# Designing a minibinder against sigma-70 region 2

The target was sigma-70 region 2 from Paracoccus.

Target sequence: MQKTIIECVPELLDRVKILGLDDDAAEDLVARALTWAIDHLEQFNPRFGLENWLIFISDMLMCEILDRKRPDSNDVARVA

Starting binder sequence: MDRIMARFLEYLREQARRPDYDGDDALDFLVTLKQVFRKLEEFIRELNGKATKEEVRRILLEVFKQFIRSLKA

All structures were predicted, and every effect on binding was judged from those models rather than measured.

## Round 1: I68→L + L71→D

Both swaps lay in helix 3 of the starting binder, which had no reliable placement on the target. The modelled interface deteriorated, so the start remained the reference, the design to beat. The variant's placement was also uncertain, leaving no contacts to explain the result.

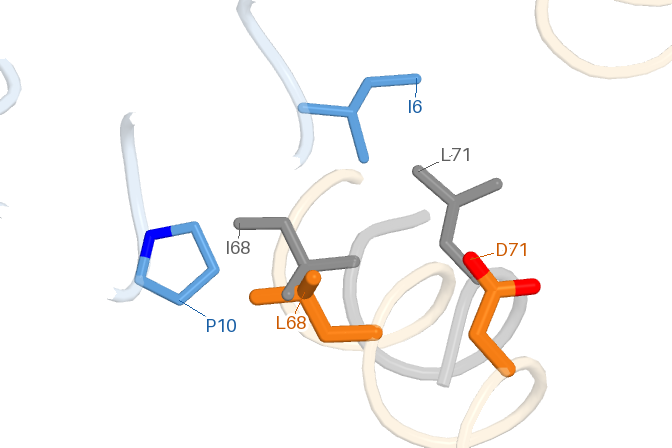
I68→L + L71→D near target I6 and P10, with the old binder overlaid on the new pose, old side chains gray, new ones orange and target residues blue. Only one of the repeated predictions is pictured each time, with dashes for its possible hydrogen bonds; a bond that most other predictions lack is treated as absent in the text.

## Round 2: A26→Y + L30→Y + R57→L

Two tyrosines entered helix 2, and helix 3 lost a positive charge. By the model, binding was about as likely as before, and the reference was kept. The binder still had no dependable position.

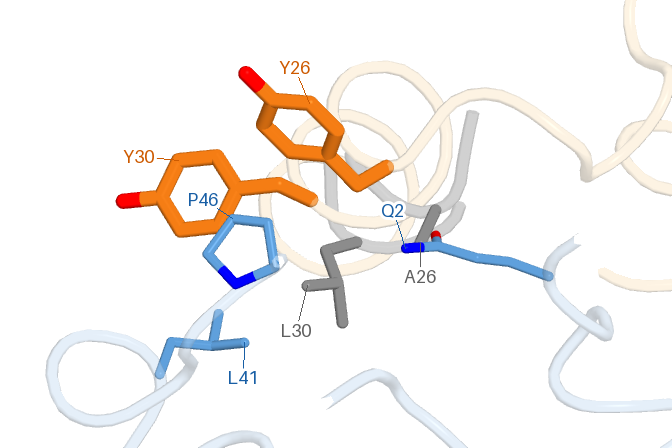
A26→Y + L30→Y near target Q2, L41 and P46, with the old binder overlaid on the new pose.

## Round 3: D20→H + D25→S

Two aspartates were replaced, one in a loop and one in helix 2. The modelled interface improved, and this variant became the reference. The binder now had a defined position, with H20 grazing target K3 and T4 and S25 making no consistent contact. Shedding negative charge may have helped against this acidic target, but the direct contacts explained little.

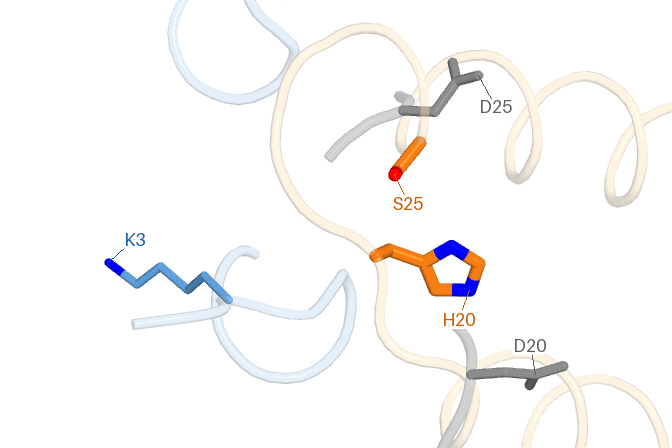
D20→H + D25→S near target K3, with the old binder overlaid on the new pose.

## Round 4: F29→Y + L71→N

Binder F29, in helix 2, rested on target I5, while binder L71 lay against target I6 and V9. The swaps made binding much less likely by the model and were discarded. No reliable placement remained, perhaps because both brought polar groups to a hydrophobic patch.

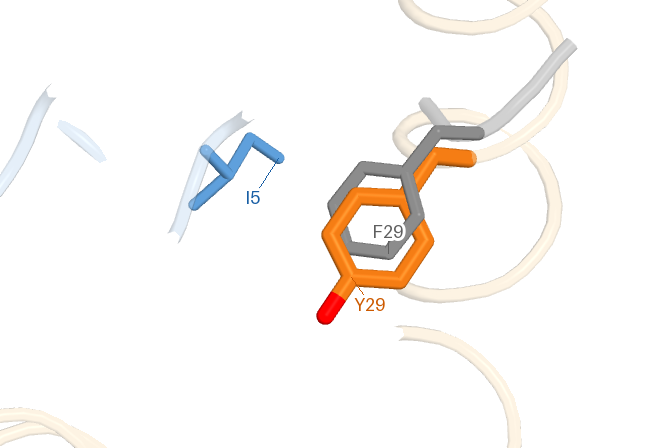
F29→Y beside target I5.

## Round 5: F29→Y + R57→E + K65→Y

Binder F29 touched target I5, and in helix 3, R57 and K65 formed salt bridges with target D39 and D24, respectively. The modelled interface deteriorated sharply, so the reference stood. The variant could not be placed with confidence. Reversing one charge and removing another opposite acidic residues plausibly contributed, as might the tyrosine at 29.

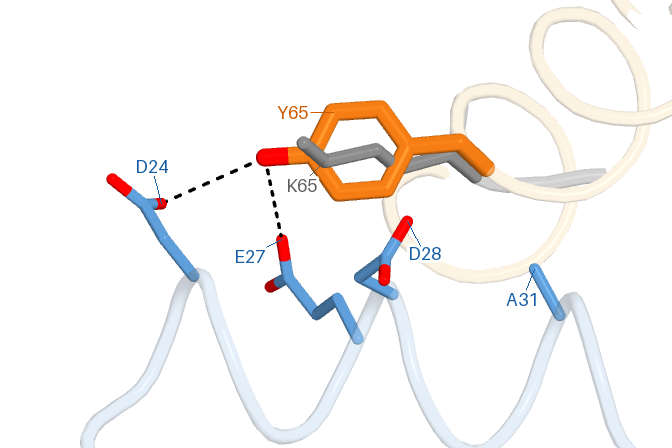
K65→Y with target D24, E27, D28 and A31.

## Round 6: A16→L + F29→M + R69→L

Binder A16, in helix 1, touched target I6, binder F29 met target I5, and R69 in helix 3 paired with target E27. By the model, the variant was less likely to bind, and it was dropped. Its position became uncertain, with crowding at 16, the missing ring and the lost salt bridge all possible causes.

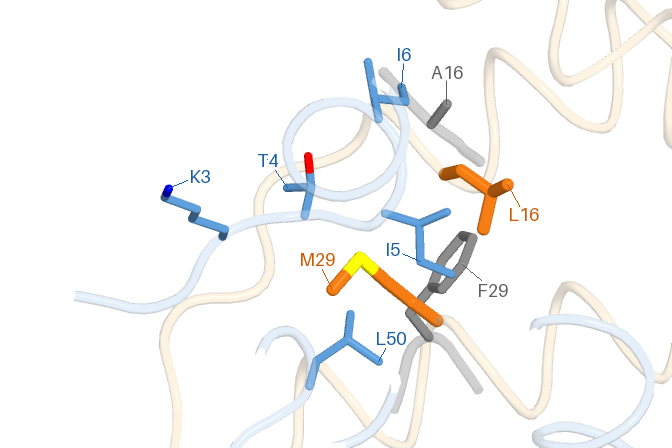
A16→L + F29→M with target K3, T4, I5, I6 and L50.

## Round 7: A16→Y + K65→M + R69→M

These swaps enlarged the alanine facing target I6 and neutralized the partners of target D24 and E27. A large deterioration of the modelled interface left the reference unchanged. Again no trustworthy placement emerged, consistent with a need for a small residue at 16, positive charges on helix 3, or both.

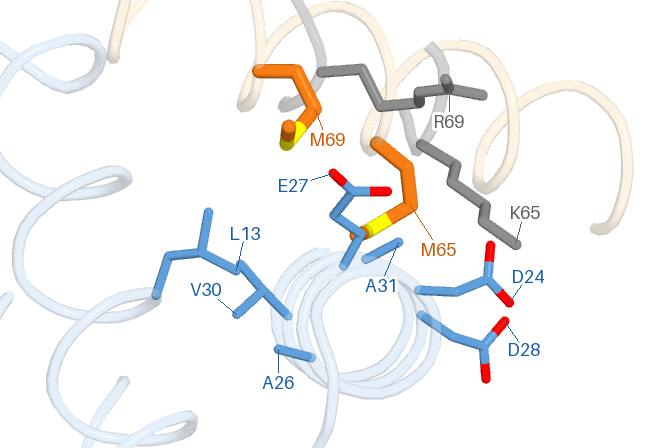
K65→M + R69→M near target D24, E27 and D28, with the variant overlaid on the earlier design's pose.

## Round 8: L33→A + L61→T

Binder L33, in helix 2, leaned on target I38, and L61, in helix 3, on target A31 and R32. The modelled interface improved, and both swaps were carried forward. Binder A33 only brushed target I38, while T61 kept the leucine's contacts and added a hydrogen bond to target T35. Nearby, binder L30 moved from target L41 to I38, and binder K34 hydrogen-bonded to that isoleucine's backbone. The smaller side chains may have let the helices settle more favorably.

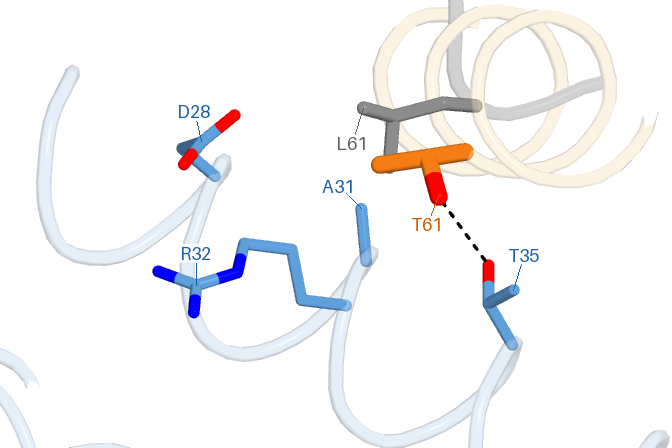
L61→T with target D28, A31, R32 and T35.

## Round 9: F29→D + R57→I + K72→R

Binder F29 covered target I5, and binder R57 paired with target D39. In helix 3, K72 touched target L13 and bridged to target D23 and E27, close to the like-charged target K17. Binding became less likely by the model, and the reference held.

Binder D29 hydrogen-bonded to the backbone of target I5, and R72 kept both the salt bridges and the unfavorable neighbor. Binder I57 still touched target T35 but formed no salt bridge. That loss, or a charge beside hydrophobic residues, may have outweighed the new bond.

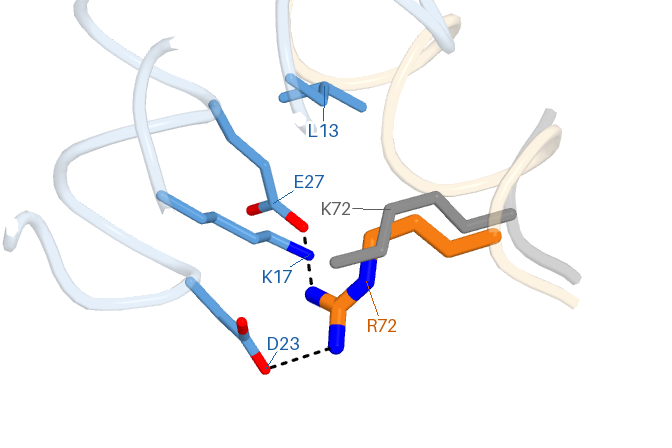
K72→R with target L13, K17, D23 and E27.

## Round 10: L27→Y + L60→K

Binder L27, in helix 2, contacted target F44, while L60, in helix 3, met target T35 and I38. This variant was more likely to bind by the model and took over as the reference. Its Y27 spanned target L41 and F44, whereas K60 lightly touched target T35 and D39. Broader coverage by the ring and a positive charge near an aspartate could each have helped.

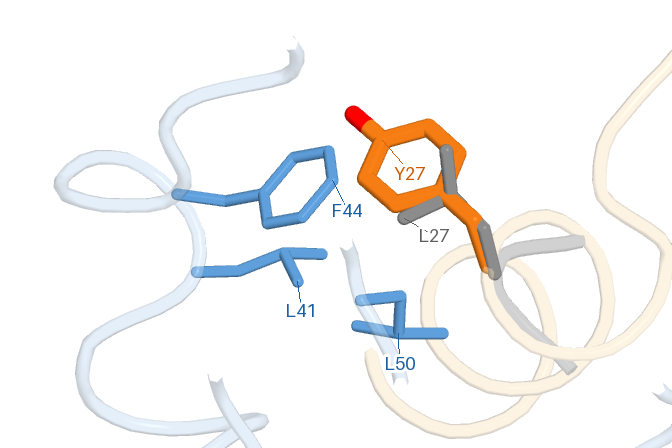
L27→Y with target L41, F44 and L50.

## Round 11: L30→M + K65→Q + F67→A

Binder L30 sat against target I38 and L50, binder K65 paired with target D24, and F67 in helix 3 skimmed target I5. The modelled interface deteriorated severely, and none of the swaps was kept. With the placement no longer reliable, lost charge pairing and disturbed hydrophobic packing could only be suspected.

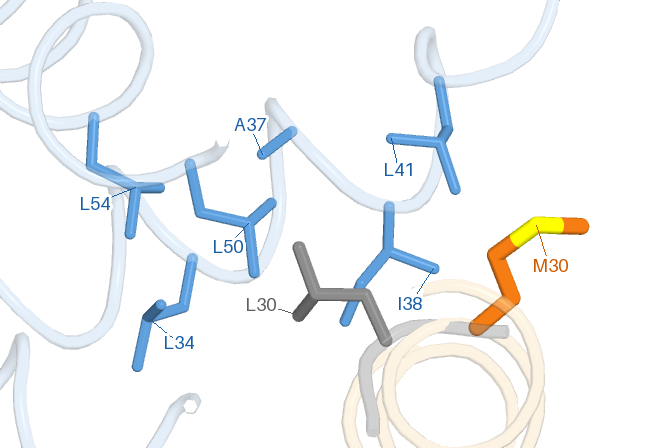
L30→M among target L34, A37, I38, L41, L50 and L54.

## Round 12: Y27→V + F37→W

In helix 2, Y27 covered target L41 and F44, and F37 touched target I38. The model made this variant far less likely to bind, so it was set aside. Binder V27 reached only target F44, and although W37 still met target I38, binder K34 lost its hydrogen bond there. Valine was probably too short, and tryptophan may have displaced its neighbors.

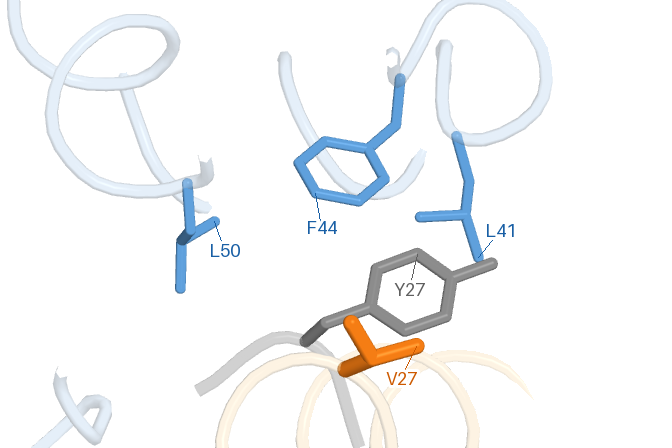
Y27→V with target L41, F44 and L50.

## Round 13: Y27→F + F37→K + F64→I

The residues facing target L41, F44 and I38 changed again, along with F64 in helix 3, which lay across target A31, L34, T35 and I38. The modelled interface deteriorated greatly, and the reference stayed. The binder shifted: its F27 had no stable contact, its I64 no longer reached target I38, and its K37 lay against that residue. A charge on this hydrophobic surface may have driven the shift, so the missing tyrosine hydroxyl could not be singled out.

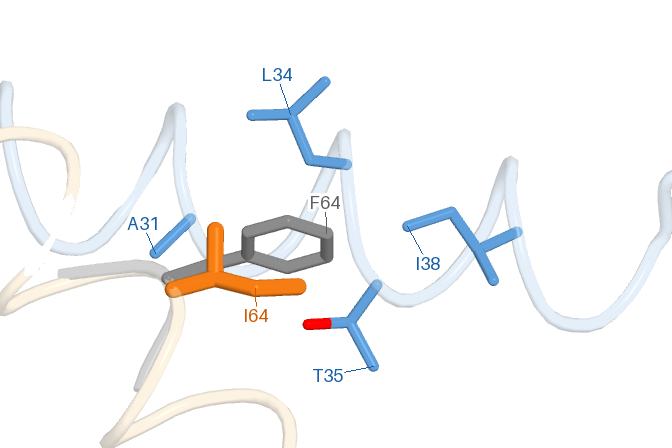
F64→I with target A31, L34, T35 and I38.

## Round 14: V63→I + F64→M + L71→I

In helix 3, V63 had no lasting target contact, F64 covered target A31, L34, T35 and I38, and L71 met target I6 and V9. Together the swaps improved the modelled interface, giving a new reference. Binder I63 stayed off the target, I71 kept the same partners, and M64 touched only target A31 and L34. In helix 2, however, L30 regained target L41, A33 settled on target I38, and K34 bonded to the backbone of target D39. Flexible methionine may have made room for that helix.

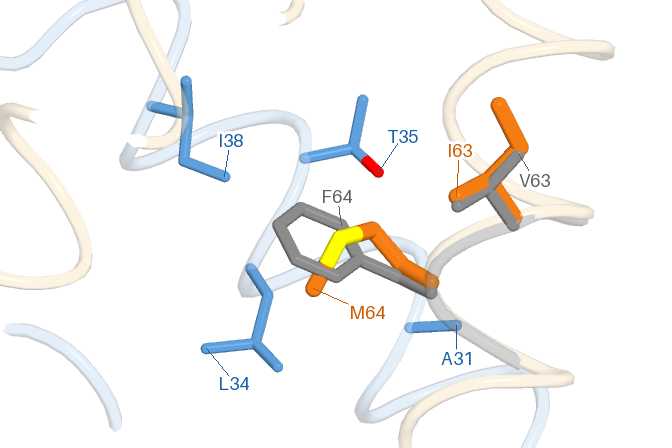
V63→I + F64→M with target A31, L34, T35 and I38.

## Round 15: K65→N + I68→L

Binder K65 bridged to target D24 and D28, while binder I68 nestled among target V9, L13, E27, V30, A31 and L34. By the model, binding grew less likely, and both swaps were rejected. Binder N65 hydrogen-bonded to target D28 but formed no salt bridges, and L68 lost target L13 and L34. Weaker charge pairing, a poorer shape match or both were likely responsible.

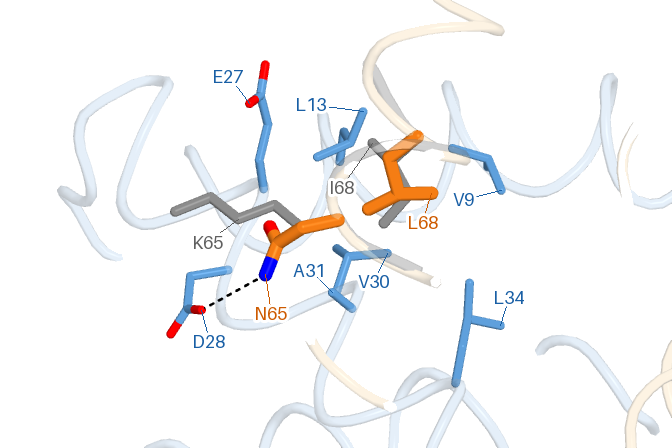
K65→N + I68→L with target V9, L13, E27, D28, V30, A31 and L34.

## Round 16: V36→I + K72→M

Binder V36, in helix 2, made no consistent target contact. Binder K72 touched target L13 and paired with target E27, but sat near target K17. The modelled interface improved, and the pair joined the reference. I36 remained off the target, while M72 lay against target P10 and L13. Relief of repulsion and added hydrophobic contact plausibly repaid the lost salt bridge.

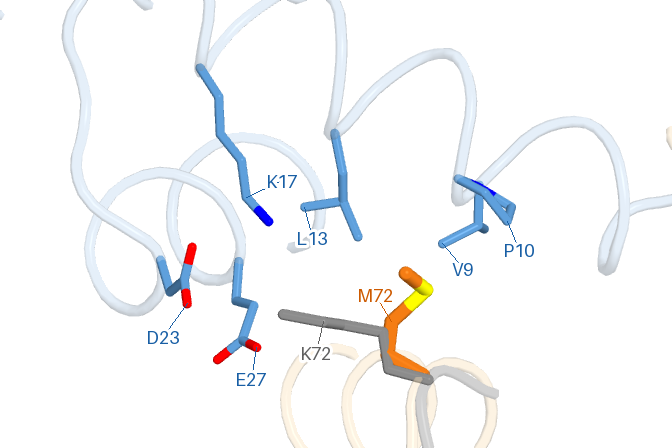
K72→M with target V9, P10, L13, K17, D23 and E27.

## Round 17: Y27→H + K34→A + I68→F

Binder Y27 covered target L41 and F44, binder K34 bonded to the backbone of target I38 and D39, and binder I68 filled the hollow around target V9 and V30. The variant was much less likely to bind by the model and was not adopted. H27 lost target L41, A34 made neither hydrogen bond, and F68 lost target L13 and E27. Any of these losses could have contributed.

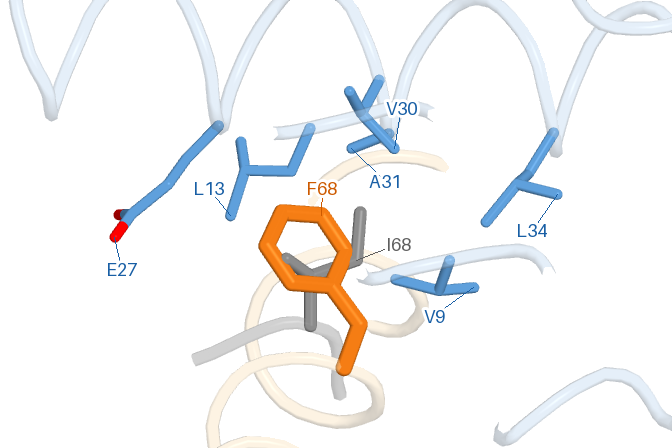
I68→F with target V9, L13, E27, V30, A31 and L34.

## The final design and what the predictions favored

The reference from round 16 was the best overall and, by the model, far more likely to bind than the start. It carried D20→H + D25→S + L27→Y + L33→A + V36→I + L60→K + L61→T + V63→I + F64→M + L71→I + K72→M.

Final binder sequence: MDRIMARFLEYLREQARRPHYDGDSAYDFLVTAKQIFRKLEEFIRELNGKATKEEVRRIKTEIMKQFIRSIMA

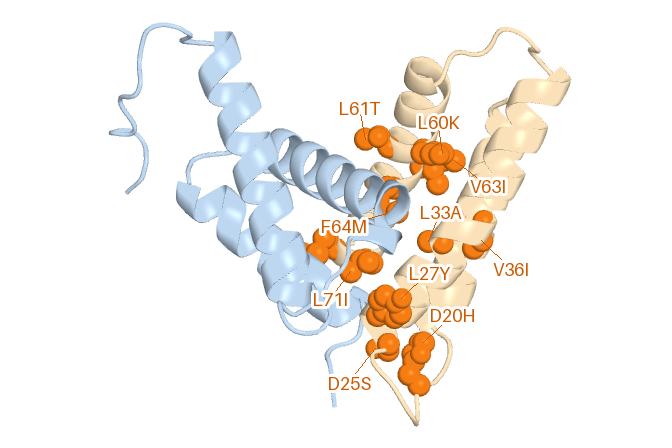
The final complex, with the target pale blue, the binder pale orange and side chains that differ from the start as orange spheres.

Because swaps always came in groups, preferences at single positions remained inferences. The predictions favored a hydrophobic face on binder helices 2 and 3, with F29 on target I5, Y27 across target L41 and F44, and L30 and F37 on target I38. Isoleucine suited binder position 68, flanked by nonpolar residues at 64, 71 and 72, while small side chains suited 16, 33 and 61.

Around that face, they favored binder K34 for hydrogen bonds to the target backbone, and positive charges at 60, 65 and 69 opposite target D39, D24 and E27. The changes to avoid were those that recurred in poorer models: replacing binder Y27, F29, F37 or I68, enlarging A16, making position 71 polar, and neutralizing K65 or R69.